Scientist: The target is the MRH domain of autophagy-related protein 27 from Debaryomyces hansenii, and the binder is a nanobody, with residues numbered sequentially rather than by an antibody scheme.

The target sequence is IDCGVKELKEYDFESIKGIHSVTTLKDTPPTQTNVTWYIGICDTISEKIDHCPKNSDLCGITSINLEKNSNKDAVVSEIVGFNTNLQKQYKPFTKDGDNNEDGITIVYKGANWGDNLVDAELRFVCASSSDKDKDLDKFQLHQWDDKRLKVSVKTKAACIT

The starting design is QVQLVESGGGLVQAGGSLRLSCAASGIIFYDNPTGWYRQAPGKERELVAGIGPEGTSTYYADSVKGRFTISRDNAKNTVYLQMNSLKPEDTAVYYCAAADLRRKLTTYWGQGTQVTVSS

Predicted starting complex, target first:
């Protein structure tokens, strides 16, 4: 994501600058399937991760292999990229009667994937003092289907100073 | 509708050979990874041999390496398991499985064929 935009200036996303990832493994006999999403914070993905399209803010790579937990003979079967130039919506959220979290959501709309348009929703949740340090700055995958990606992260970077 | 039909099982003496066939309709083996699994009584189903899409790679369990060969005939949309130097411990029901990588990553299974190796 571009950390220089005015919508993000009240946050400290530079503190988590870099390429983050989240991986899901699925049993797909006779294969095992690896779905990995890369998220670029204040950085782009394209030159650092093979197969990702140039100028990606988000990149999903699906790969398969015939042996469990083996990278030998892995084959990339799907690549989905969200270009940094896609239209984005920045949706701050604060605690109220219906919401117990502070932070910001970034929404990417209308990335092309074959015959489909796919959206992405990145939820950055301000970490509280009750959150353990080991659980911070780790992206969690909530949804990936042919229409929508949803990920979240608890981070001190998403706290307004 | 996807159907996988195994054939070629039976009774054979130790040291003998069998060739299993898996014929498919509704899925193209050239485009999709396919494997042979086996399950002996009281044991978990295990992957014995696999073949990737477009001839990319093969896999063999250590227990069968050098004795079994997986192959594909694209014209017949059929996957084979050539089993040589058979041992009593190869006795099991053998299942064909194919993964459909195009959507939902669904796996289809055959009904199984019995292989019995006598001492």
């Amino acid at each position: 994501i571009d950390c220089g935009v005015k919508e993000l200036k009240e946050y400290d996303f530079e503190s988590i600058k870099g390429i983050h990832s989240v991986t899901t493994l699925k049993d797909t006999p006779p294969t095992q399937t690896n779905v990995t999403w890369y998220i670029g914070i204040c950085d782009t993905i394209s030159e650092k991760i093979d197969h990702c399209p140039k100028n990606s803010d988000l990149c999903g790579i699906t790969s398969i292999n015939l042996e469990k937990n083996s990278n030998k003979d892995a084959v990339v079967s799907e690549i989905v990229g969200f270009n940094t130039n896609l239209q984005k919506q920045y949706k701050p959220f604060t605690k109220d009667g219906d919401n117990n979290e502070d932070g910001i959501t970034i929404v990417y709309k209308g990335a092309n994937w074959g015959d489909n348009l796919v959206d992405a929703e990145l939820r950055f949740v301000c970490a509280s003092s009750s959150d353990k340090d080991k659980d911070l700055d780790k992206f969690q995958l909530h949804q990936w289907d042919d229409k929508r990606l949803k990920v979240s992260v608890k981070t001190k970077a998403a706290c307004i100073t | 509708q996807v159907q996988l039909v195994e054939s070629g099982g039976g009774l054979v003496q130790a040291g003998g050979s069998l060739r299993l066939s898996c014929a498919a309709s509704g899925i193209i083996f050239y485009d999709n990874p396919t494997g042979w699994y086996r399950q002996a009584p009281g044991k978990e189903r295990e992957l014995v041999a696999g073949i990737g899409p477009e001839g990319t790679s093969t896999y063999y369990a250590d227990s069968v390496k050098g004795r079994f060969t997986i192959s594909r005939d694209n014209a017949k949309n059929t996957v084979y398991l050539q089993m040589n130097s058979l041992k009593p411990e190869d006795t099991a029901v053998y299942y064909c499985a194919a993964a459909d990588l195009r959507r939902k990553l669904t796996t289809y299974w055959g009904q199984g064929t019995q292989v019995t190796v006598s001492s």

Where does the nanobody sit?

Colleague: On a patch of strands and loops. The target's P29 and P30 lie in a loop between strand residues T28 and T31, while its strand residue I64 leads toward a loop bearing L66 and E67. D73, V75 and S77 also belong to the site. Every structure and binding outcome here comes from a model, not from a measurement.

Scientist: Does G52N, in CDR2, make this a better binder?

Colleague: No, it is predicted to be a far worse one. The binder's G52 only grazes the target's L66, and with asparagine there the model cannot place the binder reliably. A short polar side chain may sit beside the leucine without reaching a hydrogen-bonding partner, but that is a guess. The start remains the working design.

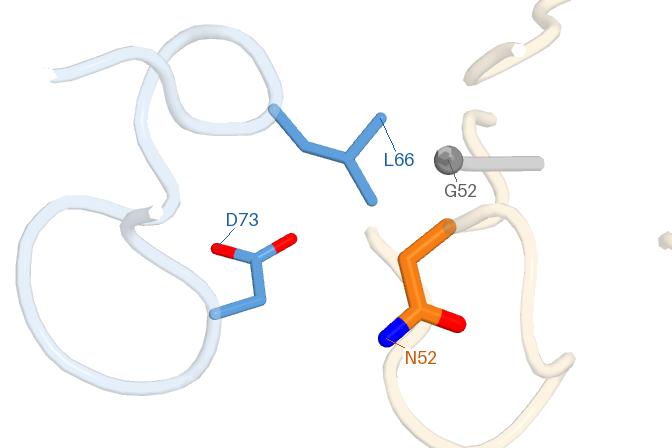
G52N is shown with the old side chain in gray, the new one in orange, and the target's L66 and D73 in blue. Dashes in these pictures mark polar contacts in a single prediction; the description keeps to bonds found in a majority of the models.

Scientist: What happens to binding in the G52S mutant?

Colleague: It is predicted to go down, though less than with asparagine. In place of glycine's faint contact with the target's L66, there is again no dependable binding arrangement. Serine may pose the same difficulty on a smaller scale, with a hydroxyl too close to the backbone to find a partner. Glycine stays.

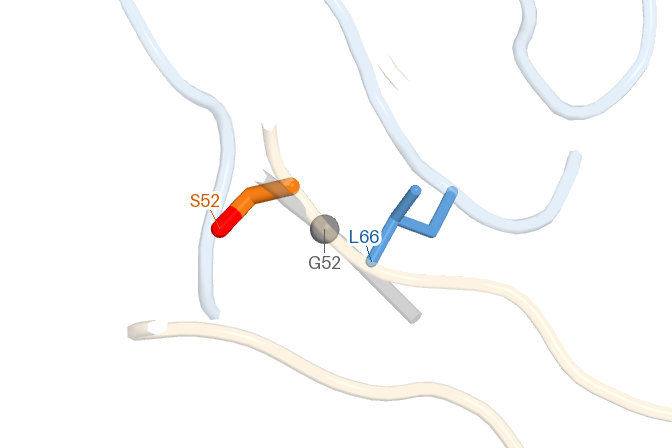
G52S is shown beside the target's L66.

Scientist: Could you say whether Y59N, also in CDR2, is a favorable change?

Colleague: It is predicted to be neutral. The binder's Y59 lies against the target's L66 and E67, and the smaller asparagine keeps only L66. The binder's S57 also loses the target's D73, but its P33, A99 and L105 pick up the target's P30, T28 and K26, respectively. Those gains may offset the losses. The working design keeps tyrosine.

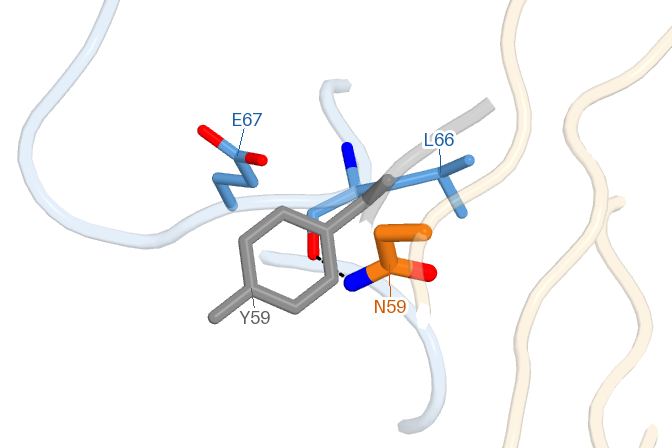
Y59N is shown with the target's L66 and E67.

Scientist: Were the binder to carry T107I, in CDR3, how would it fare against the working design?

Colleague: Far worse, by prediction. The binder's T107 rests against the target's P29 and hydrogen-bonds to its backbone. Isoleucine is branched like threonine, but it is larger and has no hydroxyl, and the mutant has no trustworthy placement on the target. The lost hydrogen bond is a plausible cause, though the added bulk could matter too. Threonine stays.

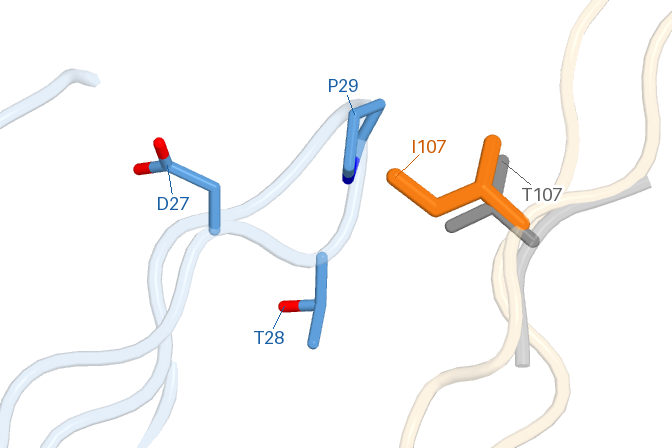
T107I is overlaid on the earlier design's pose, with the target's D27, T28 and P29.

Scientist: Verdict on G35D, in CDR1?

Colleague: Strongly detrimental in the prediction. The binder's G35 just brushes the target's P30, and with aspartate the model finds no convincing complex. Glycine probably leaves room for the proline ring, whereas aspartate would put both bulk and charge against a nonpolar surface. The mutation is dropped.

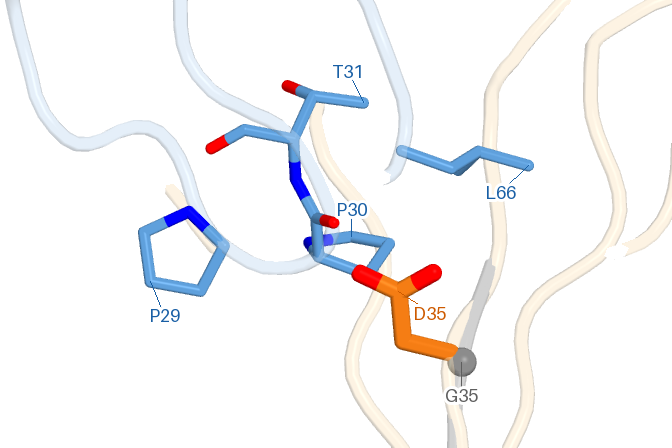
G35D is overlaid on the earlier design's pose, with the target's P29, P30, T31 and L66.

Scientist: Does S57W, in CDR2, improve the binder?

Colleague: No, it is predicted to be about the same. The binder's serine touches the target's D73, while tryptophan lies against T31 and L66 instead. The binder's P33, A99 and L105 also gain the target's P30, T28 and K26. The position seems to have room for a large ring, but the contacts don't explain why it brings no advantage. Serine stays.

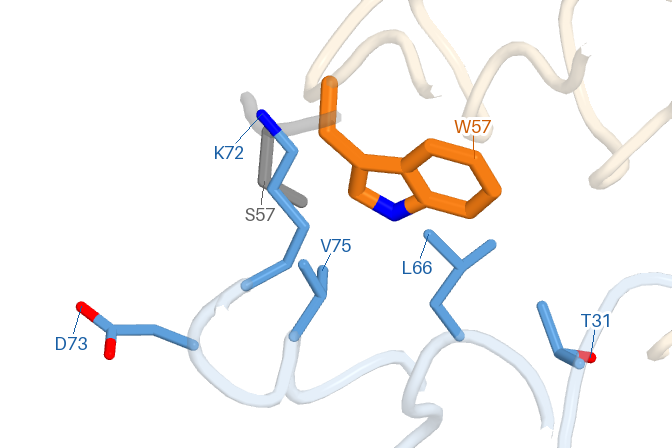
S57W is shown with the target's T31, L66, K72, D73 and V75.

Scientist: What happens to binding with G52Q, in CDR2?

Colleague: It is expected to go up. Where glycine hardly meets the target's L66, glutamine hydrogen-bonds to the backbone of the target's I64 and D73 and nestles against I64, L66 and V75. Glutamine is one methylene longer than asparagine, which may let it cross the nonpolar side chains and bring its amide to backbone partners. That would fit the poor showing of the shorter asparagine and serine. G52Q joins the working design.

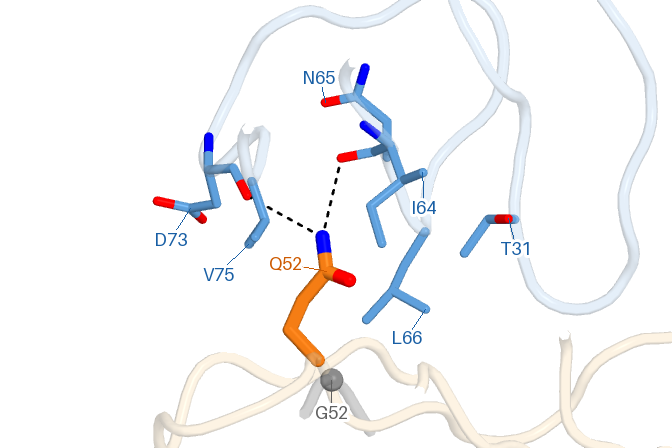
G52Q is shown with the target's T31, I64, N65, L66, D73 and V75.

Scientist: Is L101I, in CDR3, a favorable change?

Colleague: Yes, it is predicted to be favorable. Leucine and isoleucine both contact the target's I64, and the new contact is elsewhere, between the binder's K104 and the target's D146. Isoleucine is just as nonpolar but branches closer to the backbone, so it may set the loop a little differently. The working design now carries G52Q and L101I.

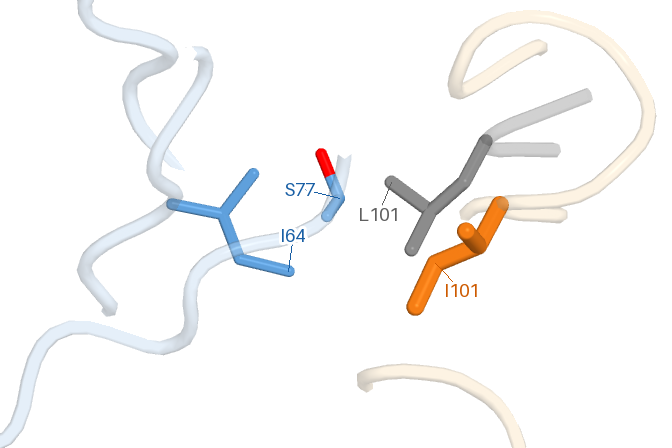
L101I is shown with the target's I64 and S77.

Scientist: With A97Y, at the base of CDR3, how would the binder compare with the working design?

Colleague: It is expected to do far worse. The binder's A97 has only a glancing contact with the target's P30, and the tyrosine mutant cannot be positioned with any confidence. A large ring probably crowds the space that the target's proline loop occupies. A light contact need not mean there is a cavity to fill. Alanine stays.

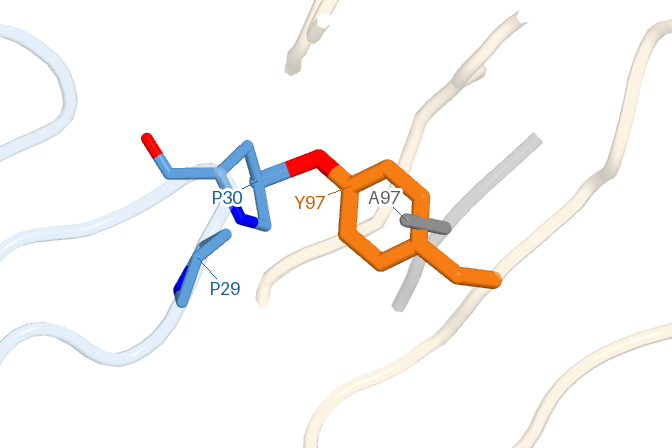
A97Y is overlaid on the earlier design's pose, with the target's P29 and P30.

Scientist: And the verdict on A99L, in CDR3?

Colleague: Neutral, according to the model. The binder's alanine skims the target's T28, P29 and P30, while leucine makes fuller contact with T28 and reaches I64. However, the binder's P33 and I101 both lose I64, and its K104 loses D146. Leucine seems to take over surface that its neighbors already cover. The working design is unchanged.

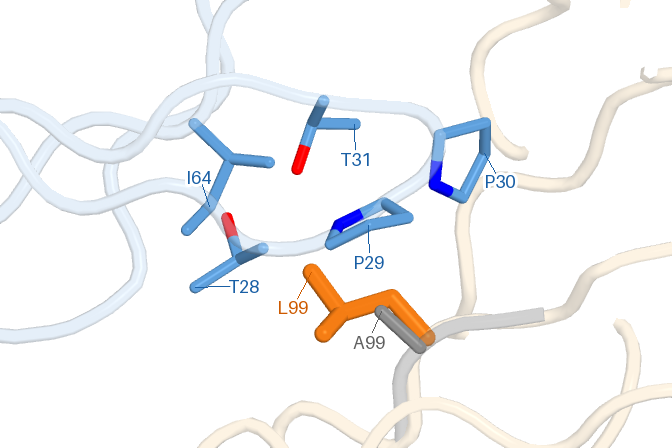
A99L is shown with the target's T28, P29, P30, T31 and I64.

Scientist: Does I51K, in CDR2, make a better binder?

Colleague: Yes, the prediction says it does. Isoleucine and lysine alike are only marginally in contact with the target's L66, and no salt bridge appears. Meanwhile, the binder's I101 shifts from the target's I64 to S77. The effect may be indirect, as the contacts don't really account for it. I51K joins G52Q and L101I in the working design.

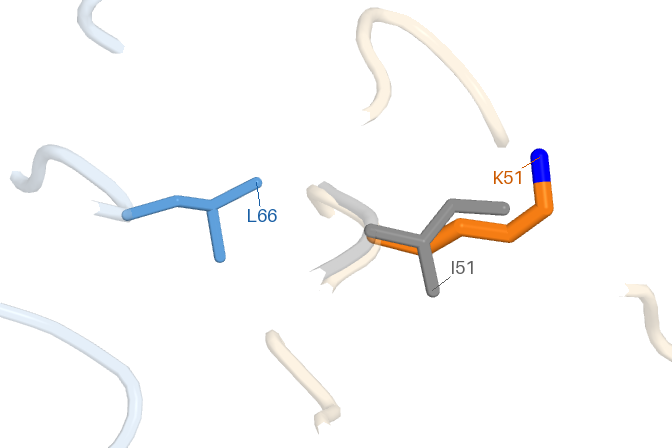
I51K is shown beside the target's L66.

Scientist: What does L105V, in CDR3, do to binding?

Colleague: It is predicted to weaken it. The binder's L105 spans the target's T28, T33 and I64, and valine keeps T28 and I64 but loses T33. The binder's I101 regains I64 while its P33 lets go of it. Valine is still nonpolar, so the likely shortcoming is its shorter reach across these strands. Leucine stays.

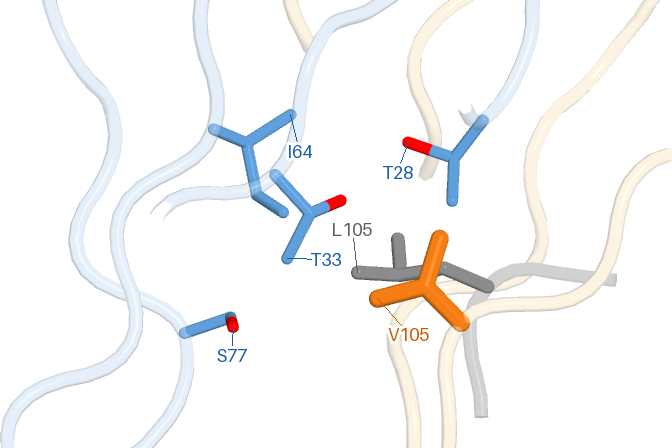
L105V is shown with the target's T28, T33, I64 and S77.

Scientist: Could you say whether T107S, in CDR3, is favorable?

Colleague: It comes out neither favorable nor harmful in the prediction. Like threonine, serine sits against the target's P29 and hydrogen-bonds to its backbone. Taken with the isoleucine mutant, this suggests that a small side chain with a hydroxyl is what counts, and that threonine's methyl is dispensable. The working design keeps threonine.

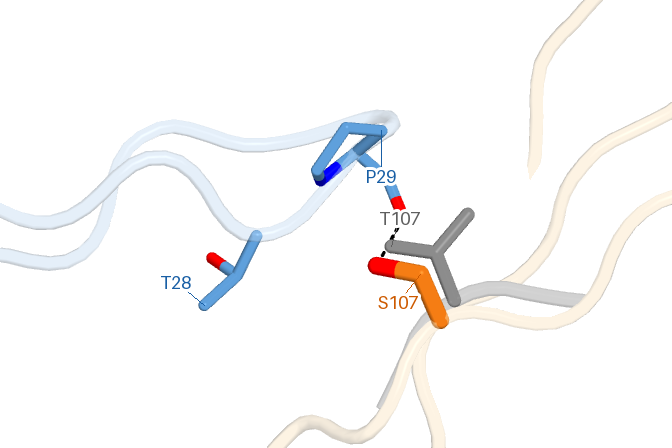
T107S is shown with the target's T28 and P29.

Scientist: Were the binder to carry G35P, in CDR1, how would it fare?

Colleague: Far worse than the working design, the model predicts. Glycine lies at the very edge of contact with the target's P30, and with proline no credible complex emerges. Proline is uncharged, so charge alone cannot explain both this mutant and G35D. Either there is little room for a side chain, or the binder's backbone needs glycine here. G35 stays.

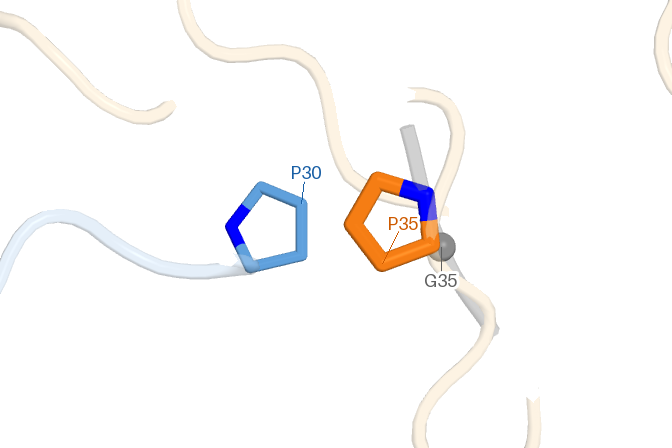
G35P is overlaid on the earlier design's pose, with the target's P30.

Scientist: What is the verdict on Y59N, this time in the working design with I51K, G52Q and L101I?

Colleague: It is predicted to be strongly detrimental. Tyrosine covers the target's L66 and E67, whereas asparagine touches L66 and N69 and hydrogen-bonds to the backbone of E67. The binder's Q52 and I101 gain contact with the target's I64, and its A99 with T28, but its L105 loses both T28 and I64.

The same mutation is neutral in the starting design, so its effect depends on the rest of the binder. Here the ring may help hold an arrangement that keeps L105 seated, and the new hydrogen bond apparently does not compensate. Tyrosine stays.

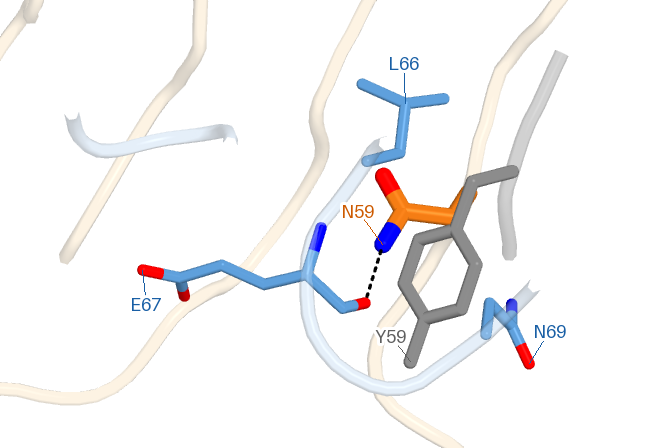
Y59N is shown with the target's L66, E67 and N69.

Scientist: Which design comes out best overall?

Colleague: The one with I51K, G52Q and L101I. It is predicted to bind far better than the start, although its modelled interface is only moderately confident.

Its sequence is QVQLVESGGGLVQAGGSLRLSCAASGIIFYDNPTGWYRQAPGKERELVAGKQPEGTSTYYADSVKGRFTISRDNAKNTVYLQMNSLKPEDTAVYYCAAADIRRKLTTYWGQGTQVTVSS

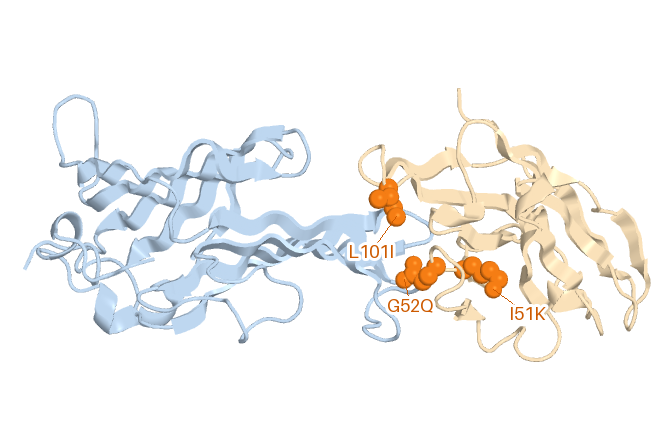
The whole final complex is shown with the target in pale blue, the binder in pale orange, and the side chains that differ from the start as orange spheres.

Scientist: So what does this target want from a binder?

Colleague: The predictions favor a close fit around the target's proline loop. The binder's framework residues Y37 and W109 lie against P29, with Y37 also meeting P30, although no mutant tests either. Binder position 107 does best with threonine or serine, which hydrogen-bond to the P29 backbone. Glycine at 35 and alanine at 97 appear to leave the loop the room it needs.

Around the target's I64, L66 and V75, they favor glutamine at binder position 52, long enough to lie along those side chains and reach the backbone. Tyrosine at 59 covers the target's L66 and E67, and leucine at 105 spans T28, T33 and I64. Isoleucine at 101 and lysine at 51 are also preferred, for less clear reasons.

They argue against aspartate or proline at 35, a large ring at 97, asparagine or serine at 52, and isoleucine at 107. Shortening 105 is also disfavored, as is asparagine at 59 once the other mutations are in place. Extra bulk at 57 or 99 is tolerated but brings no predicted gain.